Nanobody variants against a hydrolase

Target hydrolase: METDYKIIAVDFDGTLCYSNWPDLGAPNKTLIEYLIKEKAAGNKLILWTCRAGQALMDATRWCEDHGVSFDAVNDNLPEIVELYGNNSRKITCDLYIDDRSVYIDAMGNLQGAAL

Starting nanobody binder, numbered sequentially: EVQLQASGGGLVQPGGSLRLSCAASGITVSRIFMSWYRQAPGKQREVVATITTAGTILYQDSVEGRFTISRDMAKNTVYLQMNSLKPEDTAVYFCNALDHNGGLTEYWGQGTQVTVSS

Co-folded model of the target and the binder:
């Protein structure tokens, strides 16, 4: 089933913030501007990060300071949970944005800068 | 004018409970990023609990399972329910709001003292 909007899952360290764990760093301004535009268009954002506890609180605050508010943090959107009647550990989203990823193209080949 | 008024502190025995309140005026709690901070003597102020604009709730590890942040839209108030209090929870507690309207603006409430005596 598909929603009327896109769901974009985005990582924090090395993606939104050029951090040097545990320290915060420079913002990825291009990505931040893109995410702000997507949210203004009615699309939804999920923060999809390995951060927990204090470090996660710091990351969410940092994003708010840069104008990015998330609709969920390390979790499915509530309407997705309701739609499926469960809450899987893997989130439902249309796009993943992560500096440590590869993707499968239309030909079935691996793509990504790390290859 | 934006004001955050924190209250509900007091003296309590270990294992006891307190509920802190942060009444907001000039700002609507449902649309801002709200946090509780605490500062123990000689220590830096630290975040304890956060509720985001979308309603996501985050806790510091040392209080998770014992503290609960919530907000009441009708009363324009954010709460911190503190259960199973320990002496290390002794601190001045502050509420904080981060508002994006008209540029990023941070507001602090006055502190309320929580003392957990053994």
């Amino acid at each position: 089933m598909e929603t009327d909007y896109k769901i974009i899952a985005v990582d924090f360290d090395g993606t939104l913030c050029y951090s040097n764990w545990p320290d915060l760093g420079a913002p990825n301004k291009t990505l931040i501007e893109y995410l702000i535009k997507e949210k203004a268009a009615g699309n939804k954002l999920i923060l999809w990060t390995c951060r927990a506890g204090q470090a996660l609180m710091d990351a969410t605050r940092w994003c708010e300071d840069h104008g990015v508010s998330f609709d969920a943090v390390n979790d499915n959107l509530p309407e997705i949970v309701e739609l499926y009647g469960n809450n899987s550990r893997k989130i439902t989203c249309d796009l993943y944005i992560d500096d440590r990823s590869v993707y499968i193209d239309a030909m079935g080949n691996l793509q990504g800068a790390a290859l | 004018e934006v004001q955050l008024q924190a209250s509900g502190g007091g003296l309590v025995q270990p294992g006891g409970s307190l509920r802190l309140s942060c009444a907001a005026s000039g700002i609507t709690v449902s649309r801002i990023f709200m946090s509780w901070y605490r500062q123990a003597p000689g220590k830096q102020r630290e975040v304890v609990a956060t509720i985001t604009t979308a309603g996501t709730i985050l806790y510091q590890d040392s209080v998770e399972g014992r503290f609960t942040i919530s907000r009441d839209m009708a009363k324009n108030t954010v709460y911190l329910q503190m259960n199973s209090l320990k002496p290390e929870d002794t601190a001045v507690y502050f509420c904080n709001a981060l508002d994006h309207n008209g540029g990023l603006t941070e507001y602090w409430g006055q502190g309320t003292q929580v003392t957990v005596s053994s």

All structures and binding effects here are computed predictions, not experimental measurements.

1. Binder Thr56, in CDR2, rests against target Val73. Tighter or looser binding after Thr56 to Gly? Prediction: Tighter. Gly56 forms a backbone-to-backbone hydrogen bond with target Phe70, and binder Thr52 and Thr53 gain hydrogen bonds too. Losing the side chain probably lets CDR2 settle against the target's loop. This variant becomes the template, the running best on which replacements are made and judged.

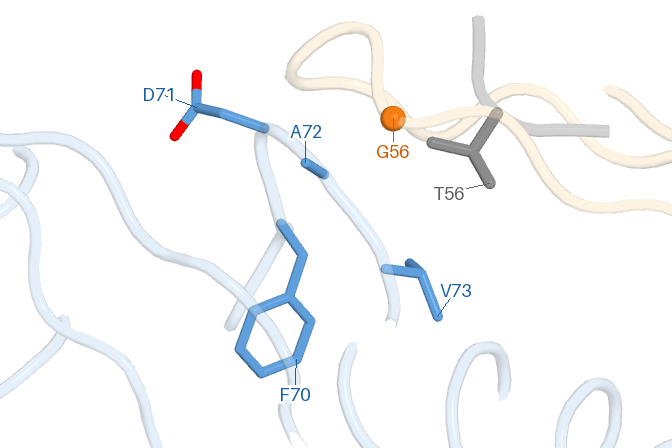
Thr56 to Gly, with the old residue gray, the new orange, and target Phe70 through Val73 blue. These views use one predicted model apiece and draw its polar contacts as dashes; the text follows the consensus of the predictions, so the two can differ.

2. Binder Glu106, in CDR3, forms a salt bridge with target Arg61. Is binding impaired by Glu106 to Leu? Prediction: Yes, severely, and no reliable pose emerges. Leucine cannot pair with arginine's charge, which may matter in this template.

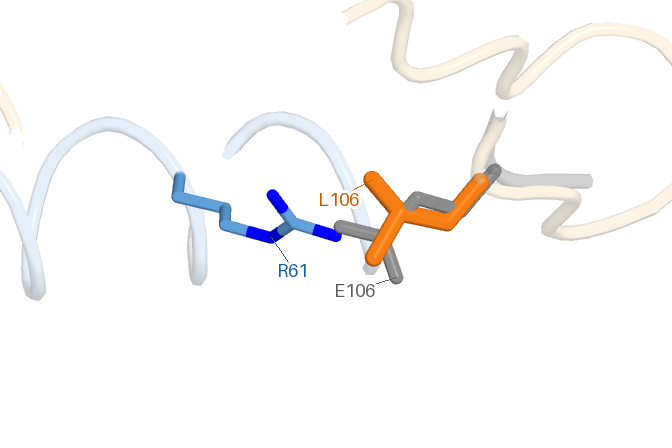
Glu106 to Leu, overlaid on the template's pose beside target Arg61.

3. Binder Thr53 hydrogen-bonds to target Glu64 and Ser69, while binder Leu58 contacts target Leu56, Met57, Thr60 and Val73. I can only afford improvements: does Thr53 to Asn with Leu58 to Lys qualify? Prediction: It doesn't; binding falls sharply, leaving the pose uncertain. A charge on that largely nonpolar patch is a plausible cause, though neither replacement is tested alone.

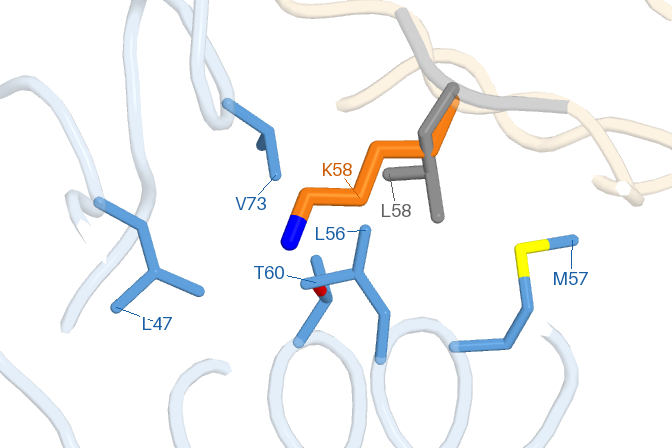
Leu58 to Lys, overlaid on the template's pose near target Leu56, Met57 and Val73.

4. Binder Leu98, in CDR3, leans on target Arg61. Tighter or looser after Leu98 to Tyr? Prediction: Looser. Tyrosine keeps that contact and hydrogen-bonds to target Asp65, but binder His100 loses its bond to the target's Glu64 backbone. The ring may displace its neighbor.

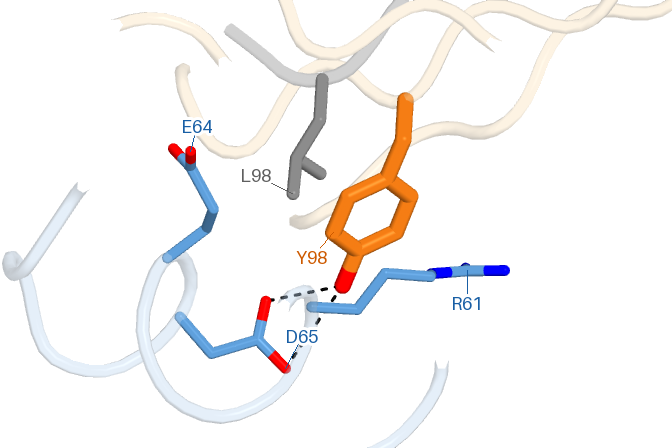
Leu98 to Tyr beside target Arg61, Glu64 and Asp65.

5. Binder Phe33, in CDR1, covers the target helix at Thr60, Arg61 and Glu64; binder residues 54 to 56 line the target loop from Ser69 to Asp71. Is binding impaired by Phe33 to Tyr, Ala54 to Glu, Gly55 to Asn and Gly56 to Arg? Prediction: Yes, greatly, with no dependable pose. Three larger residues may crowd the CDR2 turn, but individual effects are unresolved.

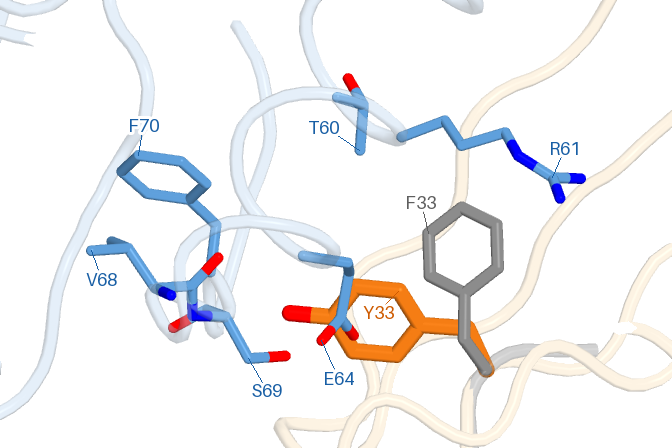
Phe33 to Tyr, overlaid on the template's pose near target Thr60, Arg61 and Glu64.

6. Binder Leu58 sits against target Leu56, Met57, Thr60 and Val73. Does Leu58 to Gln qualify as an improvement? Prediction: It doesn't; binding drops steeply and the binder cannot be placed reliably. This patch probably cannot compensate for stripping water from a polar amide.

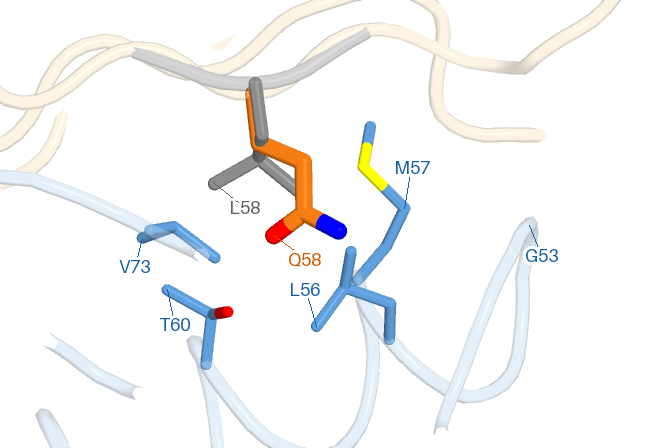
Leu58 to Gln, overlaid on the template's pose near target Leu56, Met57 and Val73.

7. Binder Leu58 still occupies that patch. Tighter or looser after Leu58 to Ala? Prediction: Tighter. Alanine keeps target Leu56, Met57 and Val73 while giving up Thr60, suggesting that a smaller nonpolar group fits more easily. This becomes the template.

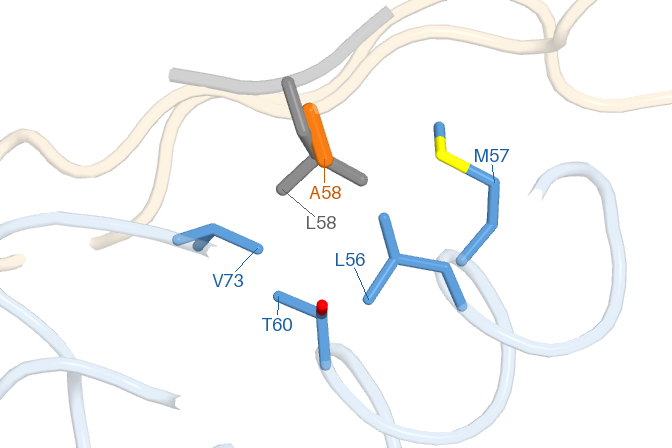
Leu58 to Ala beside target Leu56, Met57, Thr60 and Val73.

8. Binder Thr50 and Gly55 graze the target's helix and loop respectively, binder Ala58 meets the nonpolar patch, and binder Leu104 contacts target Asp65. Is binding impaired by Thr50 to Asn, Gly55 to Thr, Ala58 to Lys and Leu104 to Glu? Prediction: Yes, badly, and no convincing pose remains. Burying lysine or bringing glutamate near aspartate could each contribute.

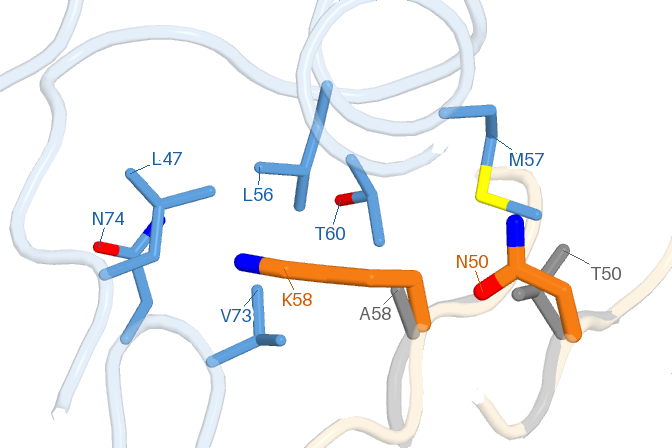
Ala58 to Lys and Thr50 to Asn, overlaid on the template's pose near target Leu56, Met57 and Thr60.

9. Binder Tyr59 brushes target Met57, and binder His100 hydrogen-bonds to target Glu64. If only gains are worth making, does Tyr59 to Arg with His100 to Tyr qualify? Prediction: It qualifies; binding goes up. Tyr100 lies against target Glu64 and Asp65, hydrogen-bonding to the latter, while Arg59 stays peripheral. The new bond may help offset lost contacts, including binder Glu106's salt bridge. Both replacements enter the template.

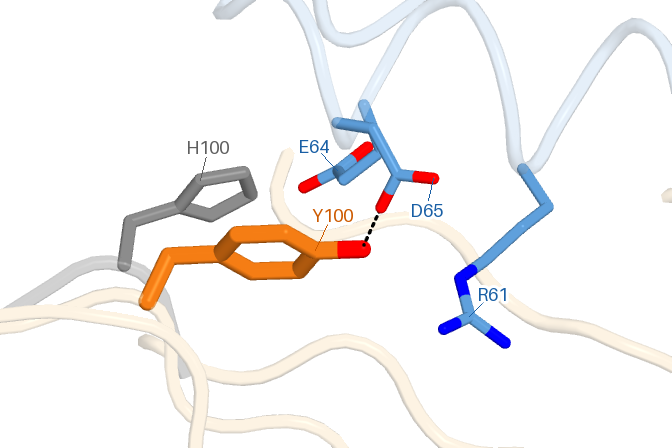
His100 to Tyr beside target Arg61, Glu64 and Asp65.

10. Binder Thr50 and Arg59 skim target Met57, binder Ile57 skims target Val73, and binder Leu98 contacts target Arg61. Tighter or looser after Thr50 to Ile, Ile57 to Thr, Arg59 to Tyr and Leu98 to Arg? Prediction: Tighter. Ile50 nestles against target Met57 and Thr60, and Arg98 forms a salt bridge with target Asp65 despite the like charge of target Arg61 nearby. Either could help, while positions 57 and 59 remain marginal. All four enter the template.

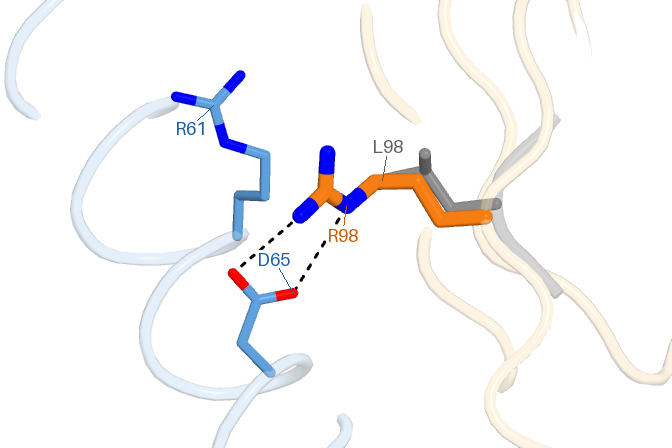
Leu98 to Arg beside target Arg61 and Asp65.

11. Binder Tyr59 scarcely reaches target Gly53 and Met57. Is binding impaired by Tyr59 to His? Prediction: No, it's preserved. Histidine makes equally little contact, which probably explains the tolerance. The template keeps tyrosine.

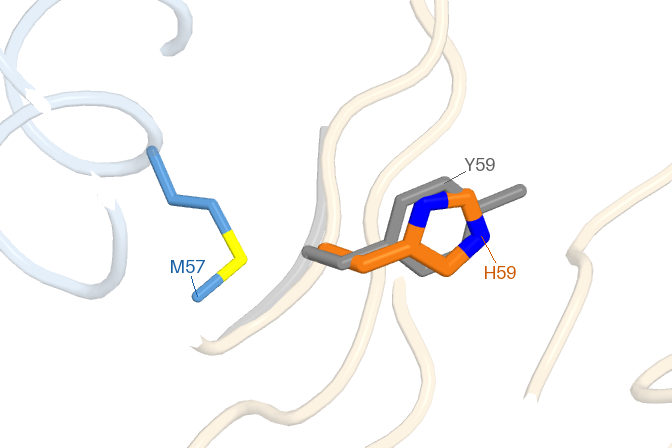
Tyr59 to His beside target Met57.

12. Binder Gly56 shares a backbone hydrogen bond with target Phe70. Does Gly56 to Leu qualify as a gain? Prediction: It doesn't; binding is far weaker. Leucine contacts target Phe70, Asp71 and Ala72, but the backbone bond disappears, as do binder Thr52's bonds to that loop. The side chain seems to prop the loops apart.

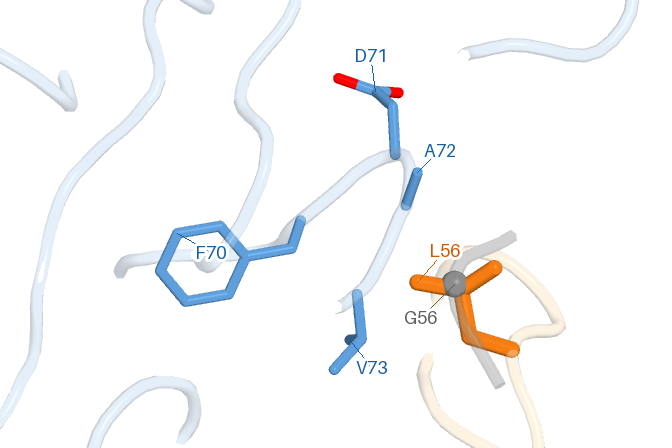
Gly56 to Leu beside target Phe70, Asp71 and Ala72.

13. Binder Phe33 and Tyr100 lie on the target helix, while binder Gly56 bonds to target Phe70 and binder Thr57 grazes target Val73. Tighter or looser after Phe33 to Trp, Gly56 to Ala, Thr57 to Ser and Tyr100 to Glu? Prediction: Looser. Trp33 and Ser57 keep the same partners, but Ala56 loses the backbone bond and Glu100 makes no lasting contact, perhaps repelled by target Glu64 and Asp65. Either loss could matter.

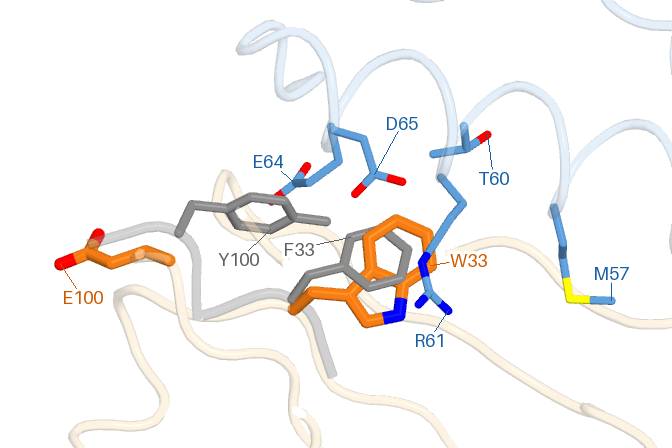
Phe33 to Trp and Tyr100 to Glu beside target Thr60, Arg61, Glu64 and Asp65.

14. Binder Phe33 covers the target helix, binder Gly56 bonds to target Phe70, and binder Arg98 and Tyr100 engage target Asp65. Is binding impaired by Phe33 to Asn, Gly56 to Thr, Arg98 to Leu and Tyr100 to His? Prediction: Yes, heavily, with no trustworthy pose. Disturbing helix and loop contacts together is probably too costly.

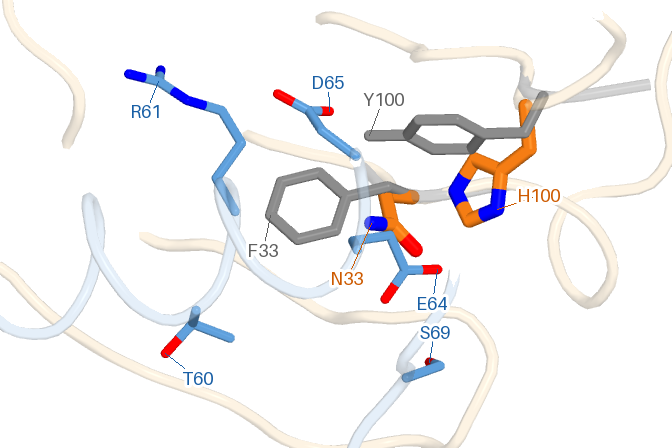
Tyr100 to His and Phe33 to Asn, overlaid on the template's pose near target Arg61, Glu64 and Asp65.

15. Binder Ile50 presses against target Met57 and Thr60. My budget covers only improvements: does Ile50 to Tyr qualify? Prediction: It doesn't; binding goes far down. Tyrosine hydrogen-bonds to both residues, yet binder Ala58 leaves target Leu56, and binder Thr52 and Gln60 each lose a hydrogen bond. The ring is probably too bulky here.

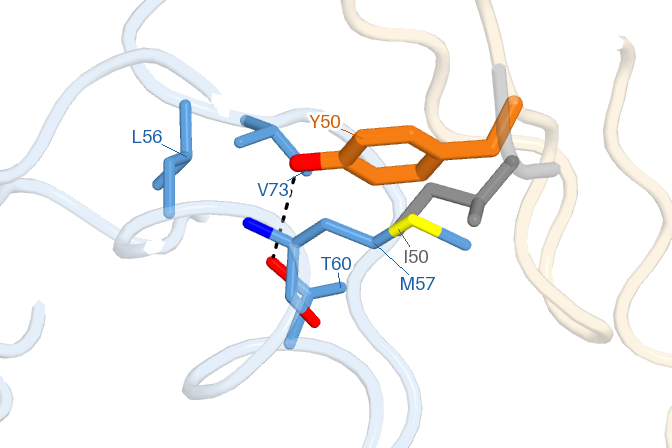
Ile50 to Tyr beside target Leu56, Met57 and Thr60.

16. Binder Tyr59 only brushes target Gly53 and Met57. Tighter or looser after Tyr59 to Arg alone? Prediction: Neither, really. Arginine is just as peripheral, suggesting that binder Tyr100 drives the gain in variant 9. The template is unchanged.

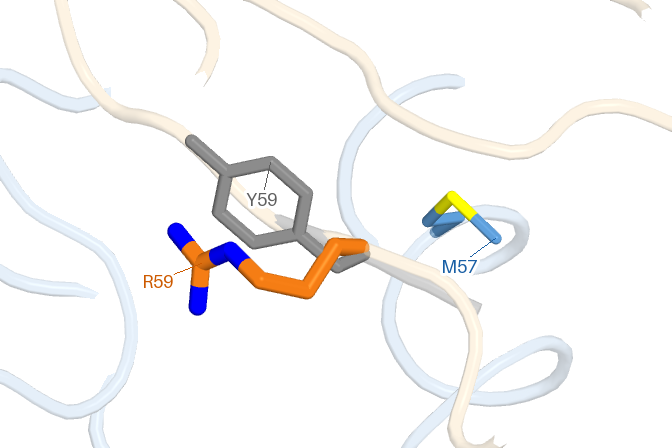
Tyr59 to Arg beside target Met57.

17. Binder Ile50, Gly56, Ala58 and Arg98 engage target Met57, Phe70, Leu56 and Asp65, respectively. Is binding impaired by Ile50 to Thr, Gly56 to Ile, Ala58 to Leu and Arg98 to Leu? Prediction: Yes, severely. Thr50 hardly reaches the target, Leu58 meets target Thr60 instead, Ile56 loses the backbone bond and Leu98 loses the salt bridge. These changes apparently outweigh binder Glu106's restored bridge to target Arg61.

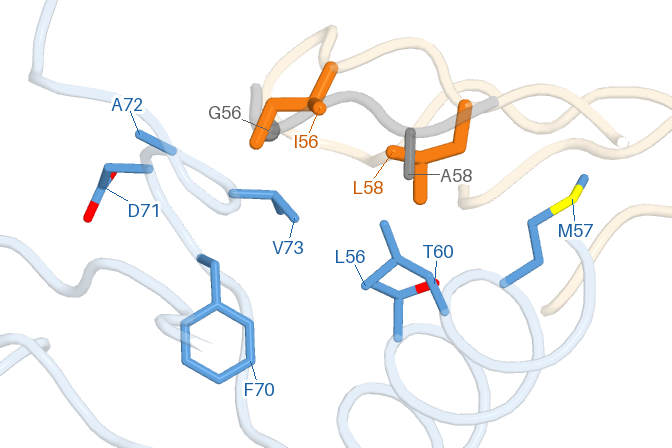
Gly56 to Ile and Ala58 to Leu beside target Leu56, Thr60, Phe70 and Val73.

Variant 10 is the best overall, predicted to bind far better than the start. It carries Thr50 to Ile, Thr56 to Gly, Ile57 to Thr, Leu58 to Ala, Leu98 to Arg and His100 to Tyr.

Final binder: EVQLQASGGGLVQPGGSLRLSCAASGITVSRIFMSWYRQAPGKQREVVAIITTAGGTAYQDSVEGRFTISRDMAKNTVYLQMNSLKPEDTAVYFCNARDYNGGLTEYWGQGTQVTVSS

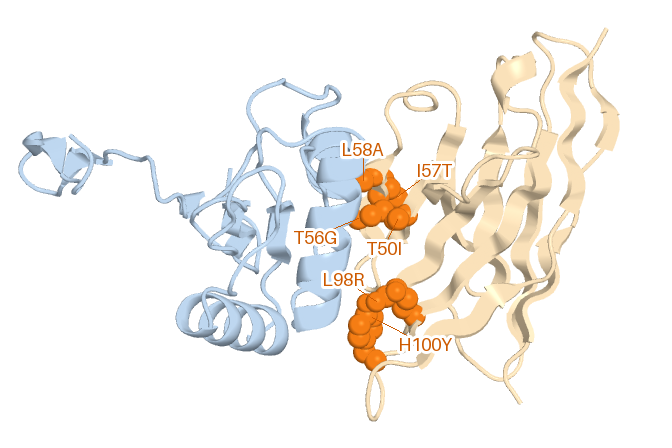
The final complex, target pale blue and binder pale orange, with side chains that differ from the start as orange spheres.

What does this target want from a binder? Along its Ser69 to Asp71 loop, the predictions favor a close-fitting CDR2, with glycine at binder position 56 and hydrogen bonds from Thr52, Thr53 and Ala54. Against target Leu56, Met57 and Thr60, they favor modest nonpolar side chains: alanine at binder position 58 and, with less direct evidence, isoleucine at 50. Farther along the helix, binder Phe33 supplies aromatic packing, while binder Tyr100 and Arg98 offer target Asp65 a hydrogen-bond donor and a positive charge, though neither is tested alone. Binder position 59 tolerates tyrosine, histidine or arginine.

The predictions disfavor side chains at binder position 56, long polar or charged groups at 58, tyrosine at 50 or 98, and probably acids facing target Glu64 and Asp65. Binder Glu106 is best kept, although its salt bridge comes and goes. Extra contacts appear to be a poor trade when they disrupt several neighboring hydrogen bonds.